User: The target is the opioid growth factor receptor (OGFr) conserved domain-containing protein from Cyanophyceae.

Target sequence: MTSDTERLLNFYRGQKPDSAGRNIEQIWNWDYNPLESTHDYIQWLFPLKQPSPVNPQAPILNPEVIEIFRNSQELRSRLLKSFLVMLDFYGLQCQDNDPNAVIITQAENYSERQANWLRRSNHNFLRITRILTCLHILGLEQYAIAFLDCLKQIYQTDAPIIGEVTYRYWNNAI

Starting minibinder: EDDEDDEEDELDELIHKFFFNPEEISTSELIRILELLEELHNEDLRDYNDFVLKSLKRRLIRRIKRSI

Computed backbone of the complex, before any changes:
């Protein structure tokens, strides 16, 4: 019997695949199309404390796995890699050379990448809530804060597209 | 129009509840999501259709089976 703790740790350490037979490193190396069109990987990259209605078999967080991530720089570095893949997918970039000053900004290709996700009622708005929540829980709080700060700047110009409900969920995620 | 904006906000609220607080969503709220997806017919909602709609219908069917 394999616990959710073991399932998440084996996946994040690169020792076993997700339920669809994909190793985490394979997902990190996907082009944009599979990142957009696949709907059962995001719950493995950014697990939450409650089950996903669209992927209920995905493992969920519990106090044991949360403590392990928070006490393991290696696991947090691998979570950070997952996050950077998604930032690039959204056309964003992270500057974290100074660990006390994590900054997230729009990348050179942002105008092209935003066309994919910055659309009214887009499912990536839900993924963003999931990402913010997971980073906060698993010990990458400074990255969650930086991401939310970037999203707030985007909201200043694109509030009608994002909507007040989505924006509230983003703010409440951390 | 103002009515359409209110319904889009209602849909956003219900969809977020479905995804992040699924134990708190009622059967009538699940039905309301289906009604709003049918009524609002826009290109941006197409992304919800293939995977959200399937999951929504599956959960609603389970609730109907439990109630009978």
């Amino acid at each position: 019997m394999t616990s959710d703790t073991e399932r998440l740790l084996n996946f994040y350490r690169g020792q076993k695949p997700d339920s669809a037979g994909r190793n985490i490193e394979q997902i990190w190396n996907w082009d944009y199309n599979p990142l957009e069109s696949t709907h059962d990987y995001i719950q493995w990259l950014f697990p939450l404390k409650q089950p996903s209605p669209v992927n209920p078999q995905a493992p969920i967080l519990n106090p044991e796995v949360i403590e392990i991530f928070r006490n393991s720089q290696e696991l947090r570095s691998r979570l950070l890699k997952s996050f950077l893949v998604m930032l690039d997918f959204y056309g964003l970039q992270c500057q974290d050379n100074d660990p006390n000053a994590v900054i997230i900004t729009q990348a050179e290709n942002y105008s092209e990448r935003q066309a994919n996700w910055l659309r009214r009622s887009n499912h990536n708005f839900l993924r963003i809530t999931r990402i913010l929540t997971c980073l906060h829980i698993l010990g990458l709080e400074q990255y969650a804060i930086a991401f939310l700060d970037c999203l707030k700047q985007i909201y200043q110009t694109d509030a009608p597209i994002i909507g007040e409900v989505t924006y509230r969920y983003w703010n409440n995620a951390i | 129009e103002d009515d359409e904006d209110d319904e889009e906000d209602e849909l956003d609220e219900l969809i977020h509840k479905f995804f992040f607080n699924p134990e708190e969503i009622s059967t009538s709220e699940l039905i309301r999501i289906l009604e709003l997806l049918e009524e609002l017919h826009n290109e941006d909602l197409r992304d919800y259709n293939d995977f959200v709609l399937k999951s929504l219908k599956r959960r609603l069917i389970r609730r109907i089976k439990r109630s009978i």

Expert: All structures and binding changes here come from computational predictions of the interface, not from measurements.

User: What happens with D to K at position 9 and L to D at position 45 of the binder?

Expert: Predicted binding is stronger, and this becomes the working design. In helix 1, K9 gives up aspartate's salt bridge to target R120 and only grazes target V165. Loop residue L45 hardly reached target S121, whereas D45 hydrogen-bonds to the side chain and backbone of target H123. Those bonds may outweigh the nearby negative charge of target E36, though neither edit is tested alone.

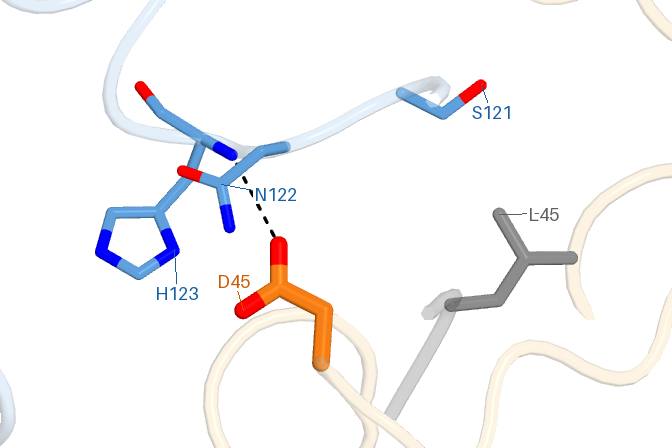
L to D at position 45 near target S121, N122 and H123, with the old binder laid onto the new pose, the old side chain gray, the new one orange and target residues blue. These views use one predicted model apiece and draw its polar contacts as dashes; the description keeps to bonds found in a majority of the models.

User: How about F to K at position 18, D to N at position 45 and R to Q at position 58?

Expert: That ranks worse, so the working design stays. N45 trades the bonds to target H123 for one to target S121, and binder Y48 loses target H39 and H123. K18 still touches target P53, while Q58 drops arginine's faint contacts. Loosening around H123 is a plausible cause.

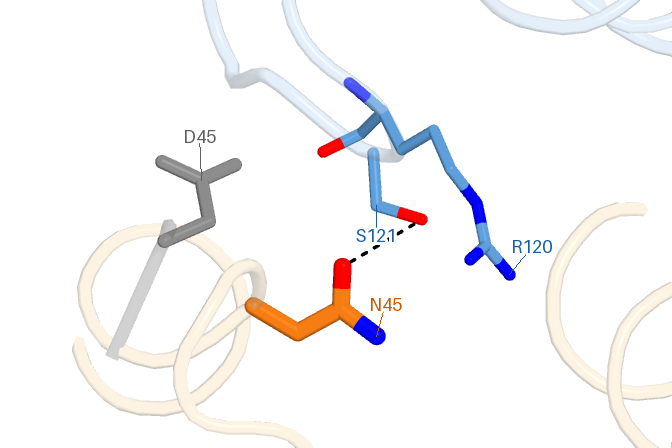
D to N at position 45 near target R120 and S121, with the old binder laid onto the new pose.

User: And F to W at position 20, Y to M at position 48 and F to L at position 51?

Expert: Predicted affinity is about the same, and none is kept. W20 occupies phenylalanine's site among target L48, L126, T129 and Y169, also reaching R130 and the Q50 backbone. In helix 3, M48 and L51 retain their predecessors' partners, suggesting that other hydrophobic shapes fit there.

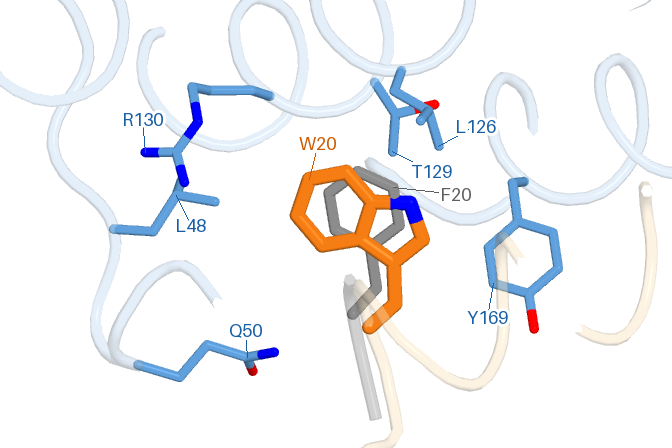
F to W at position 20 among target L48, Q50, L126, T129, R130 and Y169.

User: What about E to L at position 8, N to R at position 21 and E to I at position 23?

Expert: The predicted effect is neutral, leaving the working design in place. L8 lies against target R120 instead of forming a salt bridge, R21 preserves the hydrogen bond to target Y169, and I23 loses a marginal touch on target Q50. That salt bridge appears dispensable.

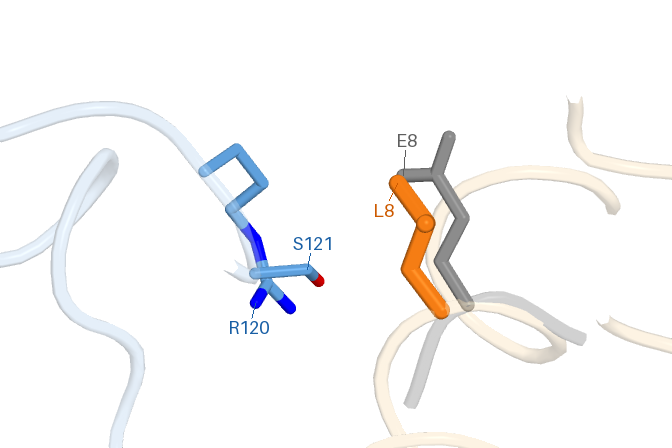
E to L at position 8 beside target R120 and S121.

User: Suppose we take D to H at position 5, I to E at position 15 and Y to R at position 48?

Expert: This comes out behind in the prediction and is dropped. I15 rested against target L126, but E15 scarcely reaches it, and a carboxylate is a poor partner for leucine. H5 gains a hydrogen bond to target R120. R48 retains target H39 and H123, yet binder D45 loses its hold on H123. Either loss could matter.

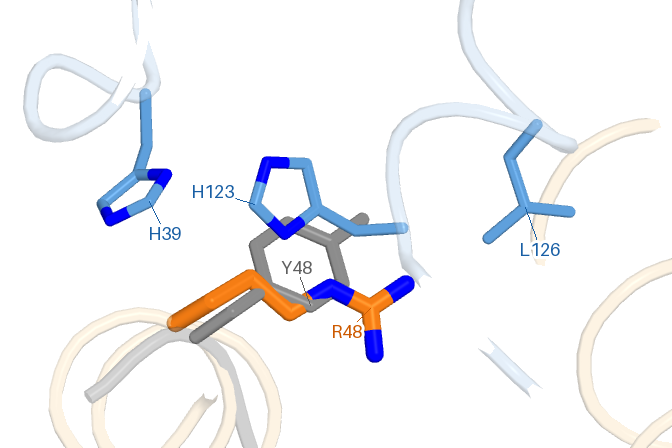
Y to R at position 48 near target H39, H123 and L126.

User: What do H to F at position 16 and F to I at position 19 do?

Expert: The design ranks level, so neither is adopted. F16 gains target F125 and loses V165, keeping L126, T166 and Y169. The smaller I19 holds target L126 but lets go of V54. Gains and losses may cancel.

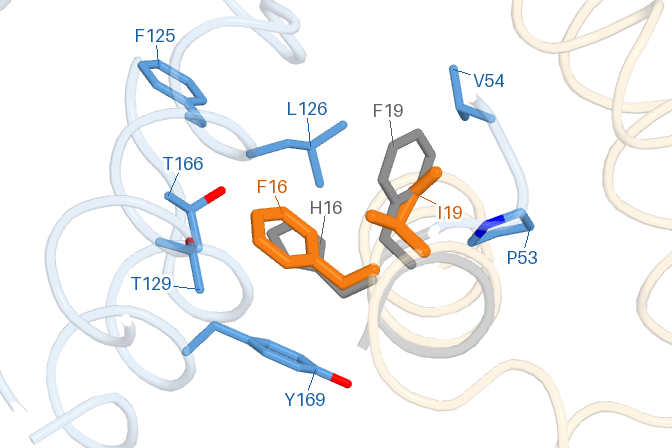
H to F at position 16 and F to I at position 19, with target V54, F125, L126, T166 and Y169.

User: How does it fare with D to E at position 5, F to L at position 20 and F to D at position 51?

Expert: Predicted binding is far weaker, and the edits are discarded. L20 keeps target T129 and Y169 but no longer reaches L48 or L126. D51 hydrogen-bonds to target H39 while abandoning V54. E5 has no steady partner, and binder D45 loses its bond to the target H123 backbone. Stripping hydrophobic cover from both sites probably hurts, though their shares are unknown.

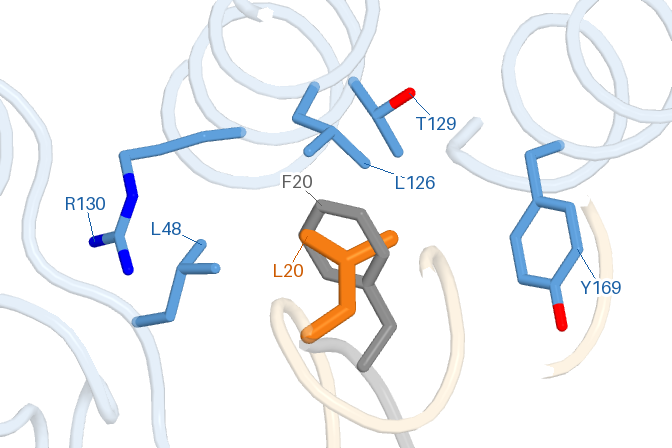
F to L at position 20 with target L48, L126, T129, R130 and Y169.

User: What about H to F at position 16, Y to F at position 48 and S to A at position 55?

Expert: Predicted affinity is higher, making this the working design. F16 adds target F125 while keeping all of histidine's partners, this time including V165. F48 adds target L126 to H39 and H123, and A55 sits against target V54 as serine did. Less polar side chains plausibly suit these largely hydrophobic surfaces, but no single edit can take the credit.

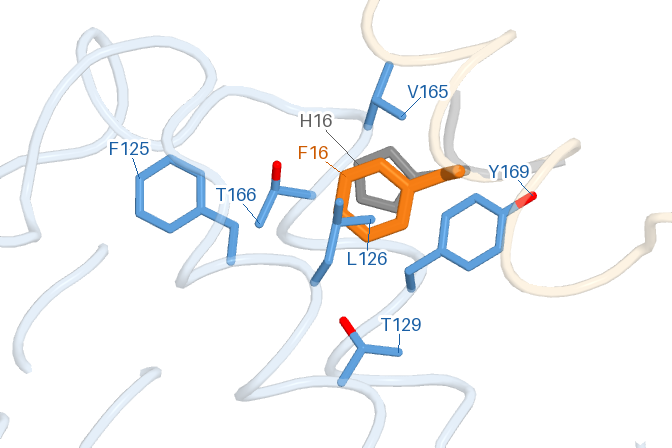
H to F at position 16 among target F125, L126, T129, V165, T166 and Y169.

User: Now E to G at position 1, I to L at position 33 and N to W at position 49?

Expert: The ranking holds steady, and so does the working design. Binder positions 1 and 33 have no stable target contact before or after. W49 newly reaches target S121, but a large ring against a small polar residue seems to offer little.

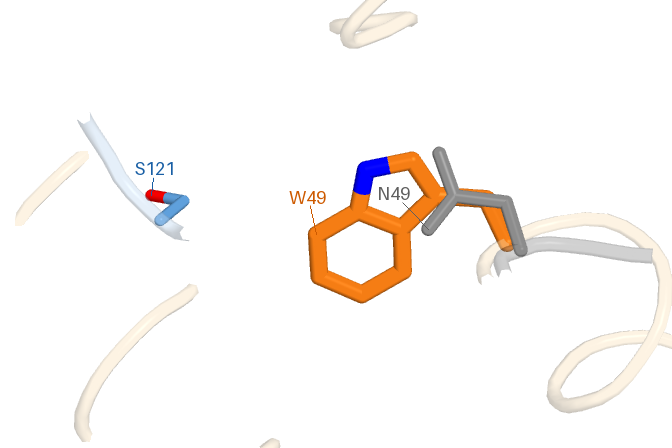
N to W at position 49 beside target S121.

User: And H to G at position 41 with R to E at position 62?

Expert: Predicted binding is essentially unchanged, so neither is kept. Neither the loop position nor the helix 3 position engages the target, which may explain why even a charge reversal passes unnoticed.

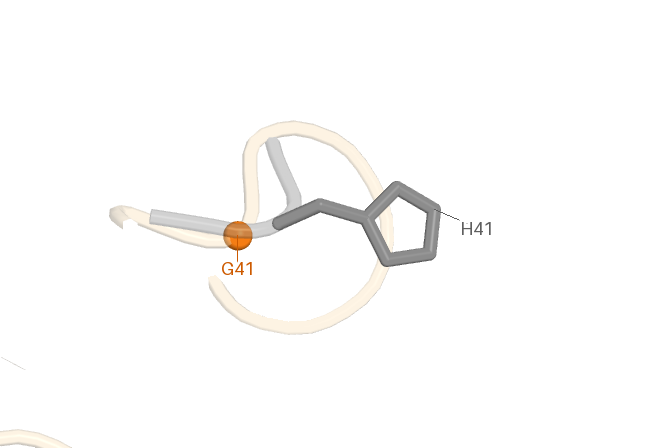
H to G at position 41, with no target residue close enough to draw.

User: What follows from E to G at position 1, E to I at position 8 and S to T at position 26?

Expert: It comes out even in the prediction and is set aside. I8 loses the salt bridge and only brushes target R120 and S121, again suggesting that glutamate is optional here. G1 and T26 stay clear of the target.

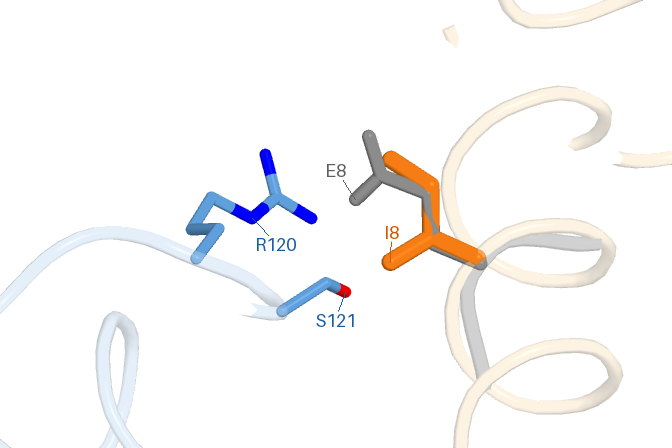
E to I at position 8 near target R120 and S121.

User: How about E to M at position 1, T to A at position 27 and F to R at position 51?

Expert: Predicted affinity stays about level, and the working design stands. M1 and A27 make no lasting contact. R51 keeps target H39 but loses V54, as aspartate did, so losing that contact alone seems unlikely to explain the earlier large drop.

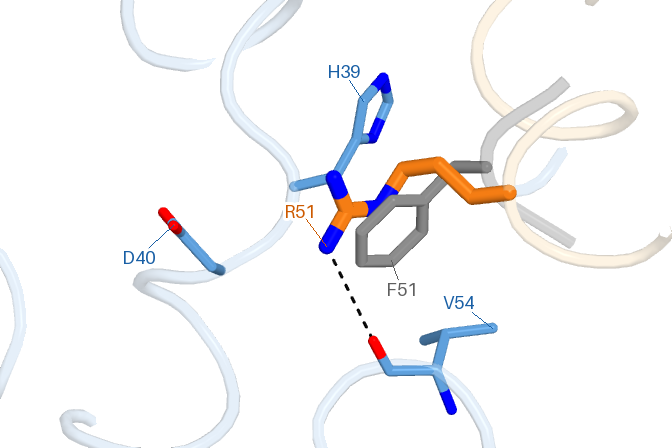
F to R at position 51 near target H39, D40 and V54.

User: What if it is F to Y at position 51, with R to E at position 62?

Expert: That ranks about the same and is not retained. Y51 preserves the ring's contacts with target H39 and V54, and its hydroxyl finds no evident partner. E62 remains off the interface.

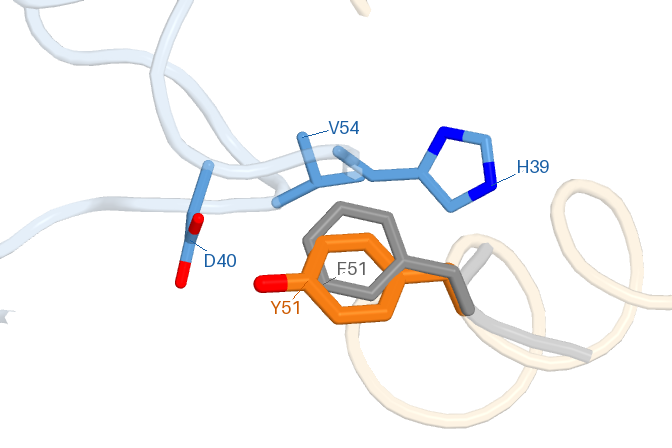
F to Y at position 51 near target H39, D40 and V54.

User: And E to M at position 8, F to Y at position 18 and D to E at position 45?

Expert: The predicted effect is negligible, so nothing carries forward. The longer E45 keeps the bonds to target H123 and adds N122, so either acid appears to fit. Y18 still meets target P53. M8 leans on target R120, which loses its salt bridges to binder positions 5 and 8.

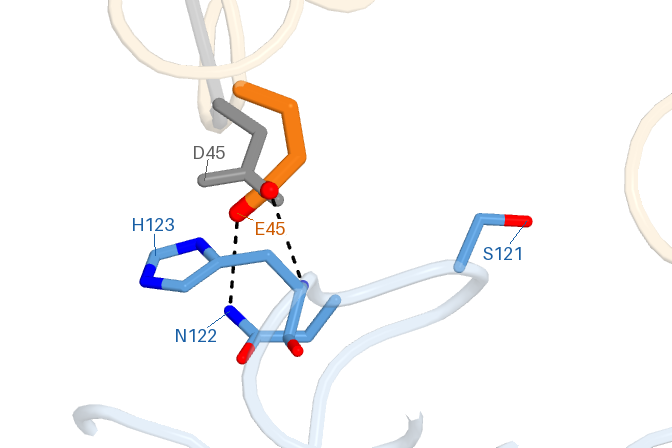
D to E at position 45 beside target S121, N122 and H123.

User: What about K to H at position 9 and D to N at position 45?

Expert: There is no appreciable change in predicted binding, and the working design remains. H9 touches target V165 but lacks the salt bridge that K9 by now makes to target E164. N45 bonds to the backbones of target S121 and H123. Position 45 therefore seems not to need a charge, and asparagine keeps a hold on H123 that it lacked in the earlier design.

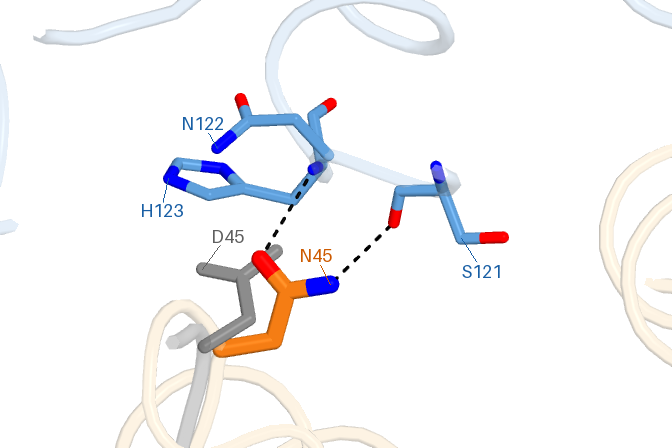
D to N at position 45 beside target S121, N122 and H123.

User: How do D to R at position 12 and E to S at position 23 fare?

Expert: They come out level in the prediction and are left behind. R12 retains target S121 and V165 and adds a bond to the target I162 backbone, perhaps offset by repulsion from target R120. Binder position 23 has no steady contact either way.

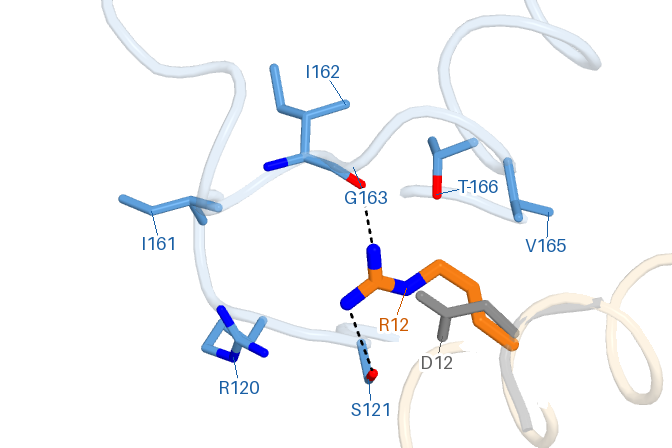
D to R at position 12 near target R120, S121, I162 and V165.

User: And F to I at position 19, F to R at position 51 and I to R at position 64?

Expert: Predicted affinity is much the same, so the working design is unchanged. I19 reaches both target V54 and L126 here, suggesting that an aliphatic side chain can serve. R51 stays against target H39 and swaps hydrophobic contact with V54 for a bond to its backbone. R64 is off the interface.

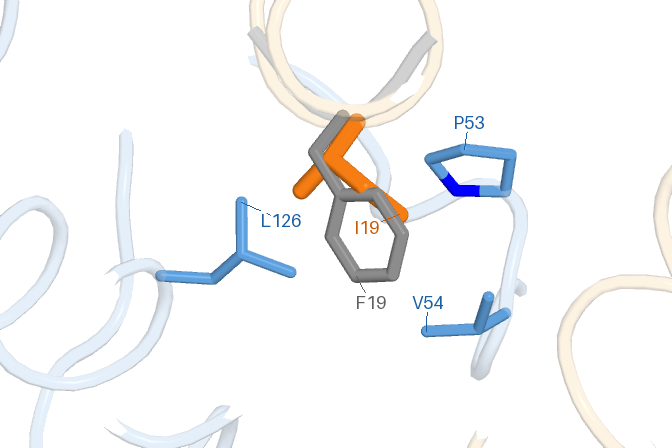
F to I at position 19 near target P53, V54 and L126.

User: What about D to N at position 47 and A to Y at position 55?

Expert: The design ranks no better or worse, and neither edit is kept. N47 turns a faint touch on target H39 into a hydrogen bond, and Y55 spreads from target V54 onto P53 and P56. The contacts do not explain why this brings no predicted gain.

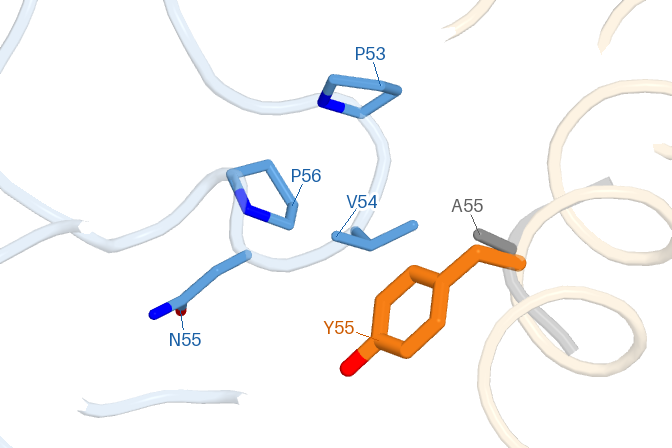
A to Y at position 55 against target P53, V54, N55 and P56.

User: Which design is best overall, and what does this target want?

Expert: The best is the working design carrying K9, F16, D45, F48 and A55. It ranks better than the start, with a confidently predicted interface.

Final sequence: EDDEDDEEKELDELIFKFFFNPEEISTSELIRILELLEELHNEDDRDFNDFVLKALKRRLIRRIKRSI

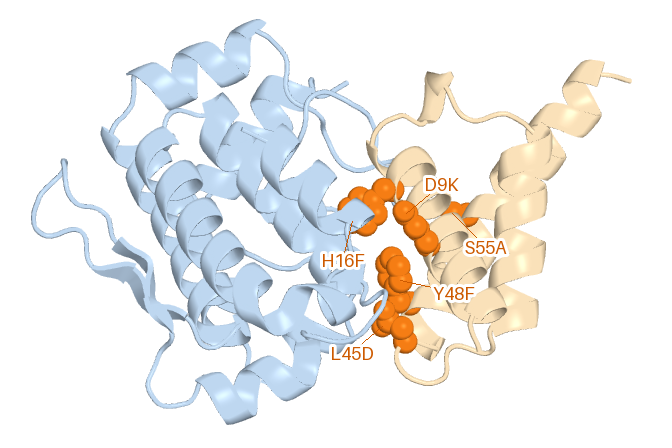
The final complex, with the target pale blue, the binder pale orange and side chains that differ from the start as orange spheres.

The predictions favor a hydrophobic face around target L126. On binder helix 1, that means isoleucine at 15, phenylalanine at 16 reaching target F125 and Y169, a hydrophobic residue at 19, and a large aromatic at 20 spanning target L48 to Y169. Across target H39, H123 and V54, they favor phenylalanine at binder position 48 and a bulky side chain at 51, with alanine sufficient at 55. Binder position 45 suits aspartate, glutamate or asparagine that can hydrogen-bond to target H123.

Charges at binder positions 8, 9 and 12 look flexible, and extra peripheral contacts bring little predicted benefit. The predictions argue against loosening the hold on target H123, placing an acid at binder position 15, or combining a smaller residue at 20 with aspartate at 51, though each of these lessons is inferred from edits made together.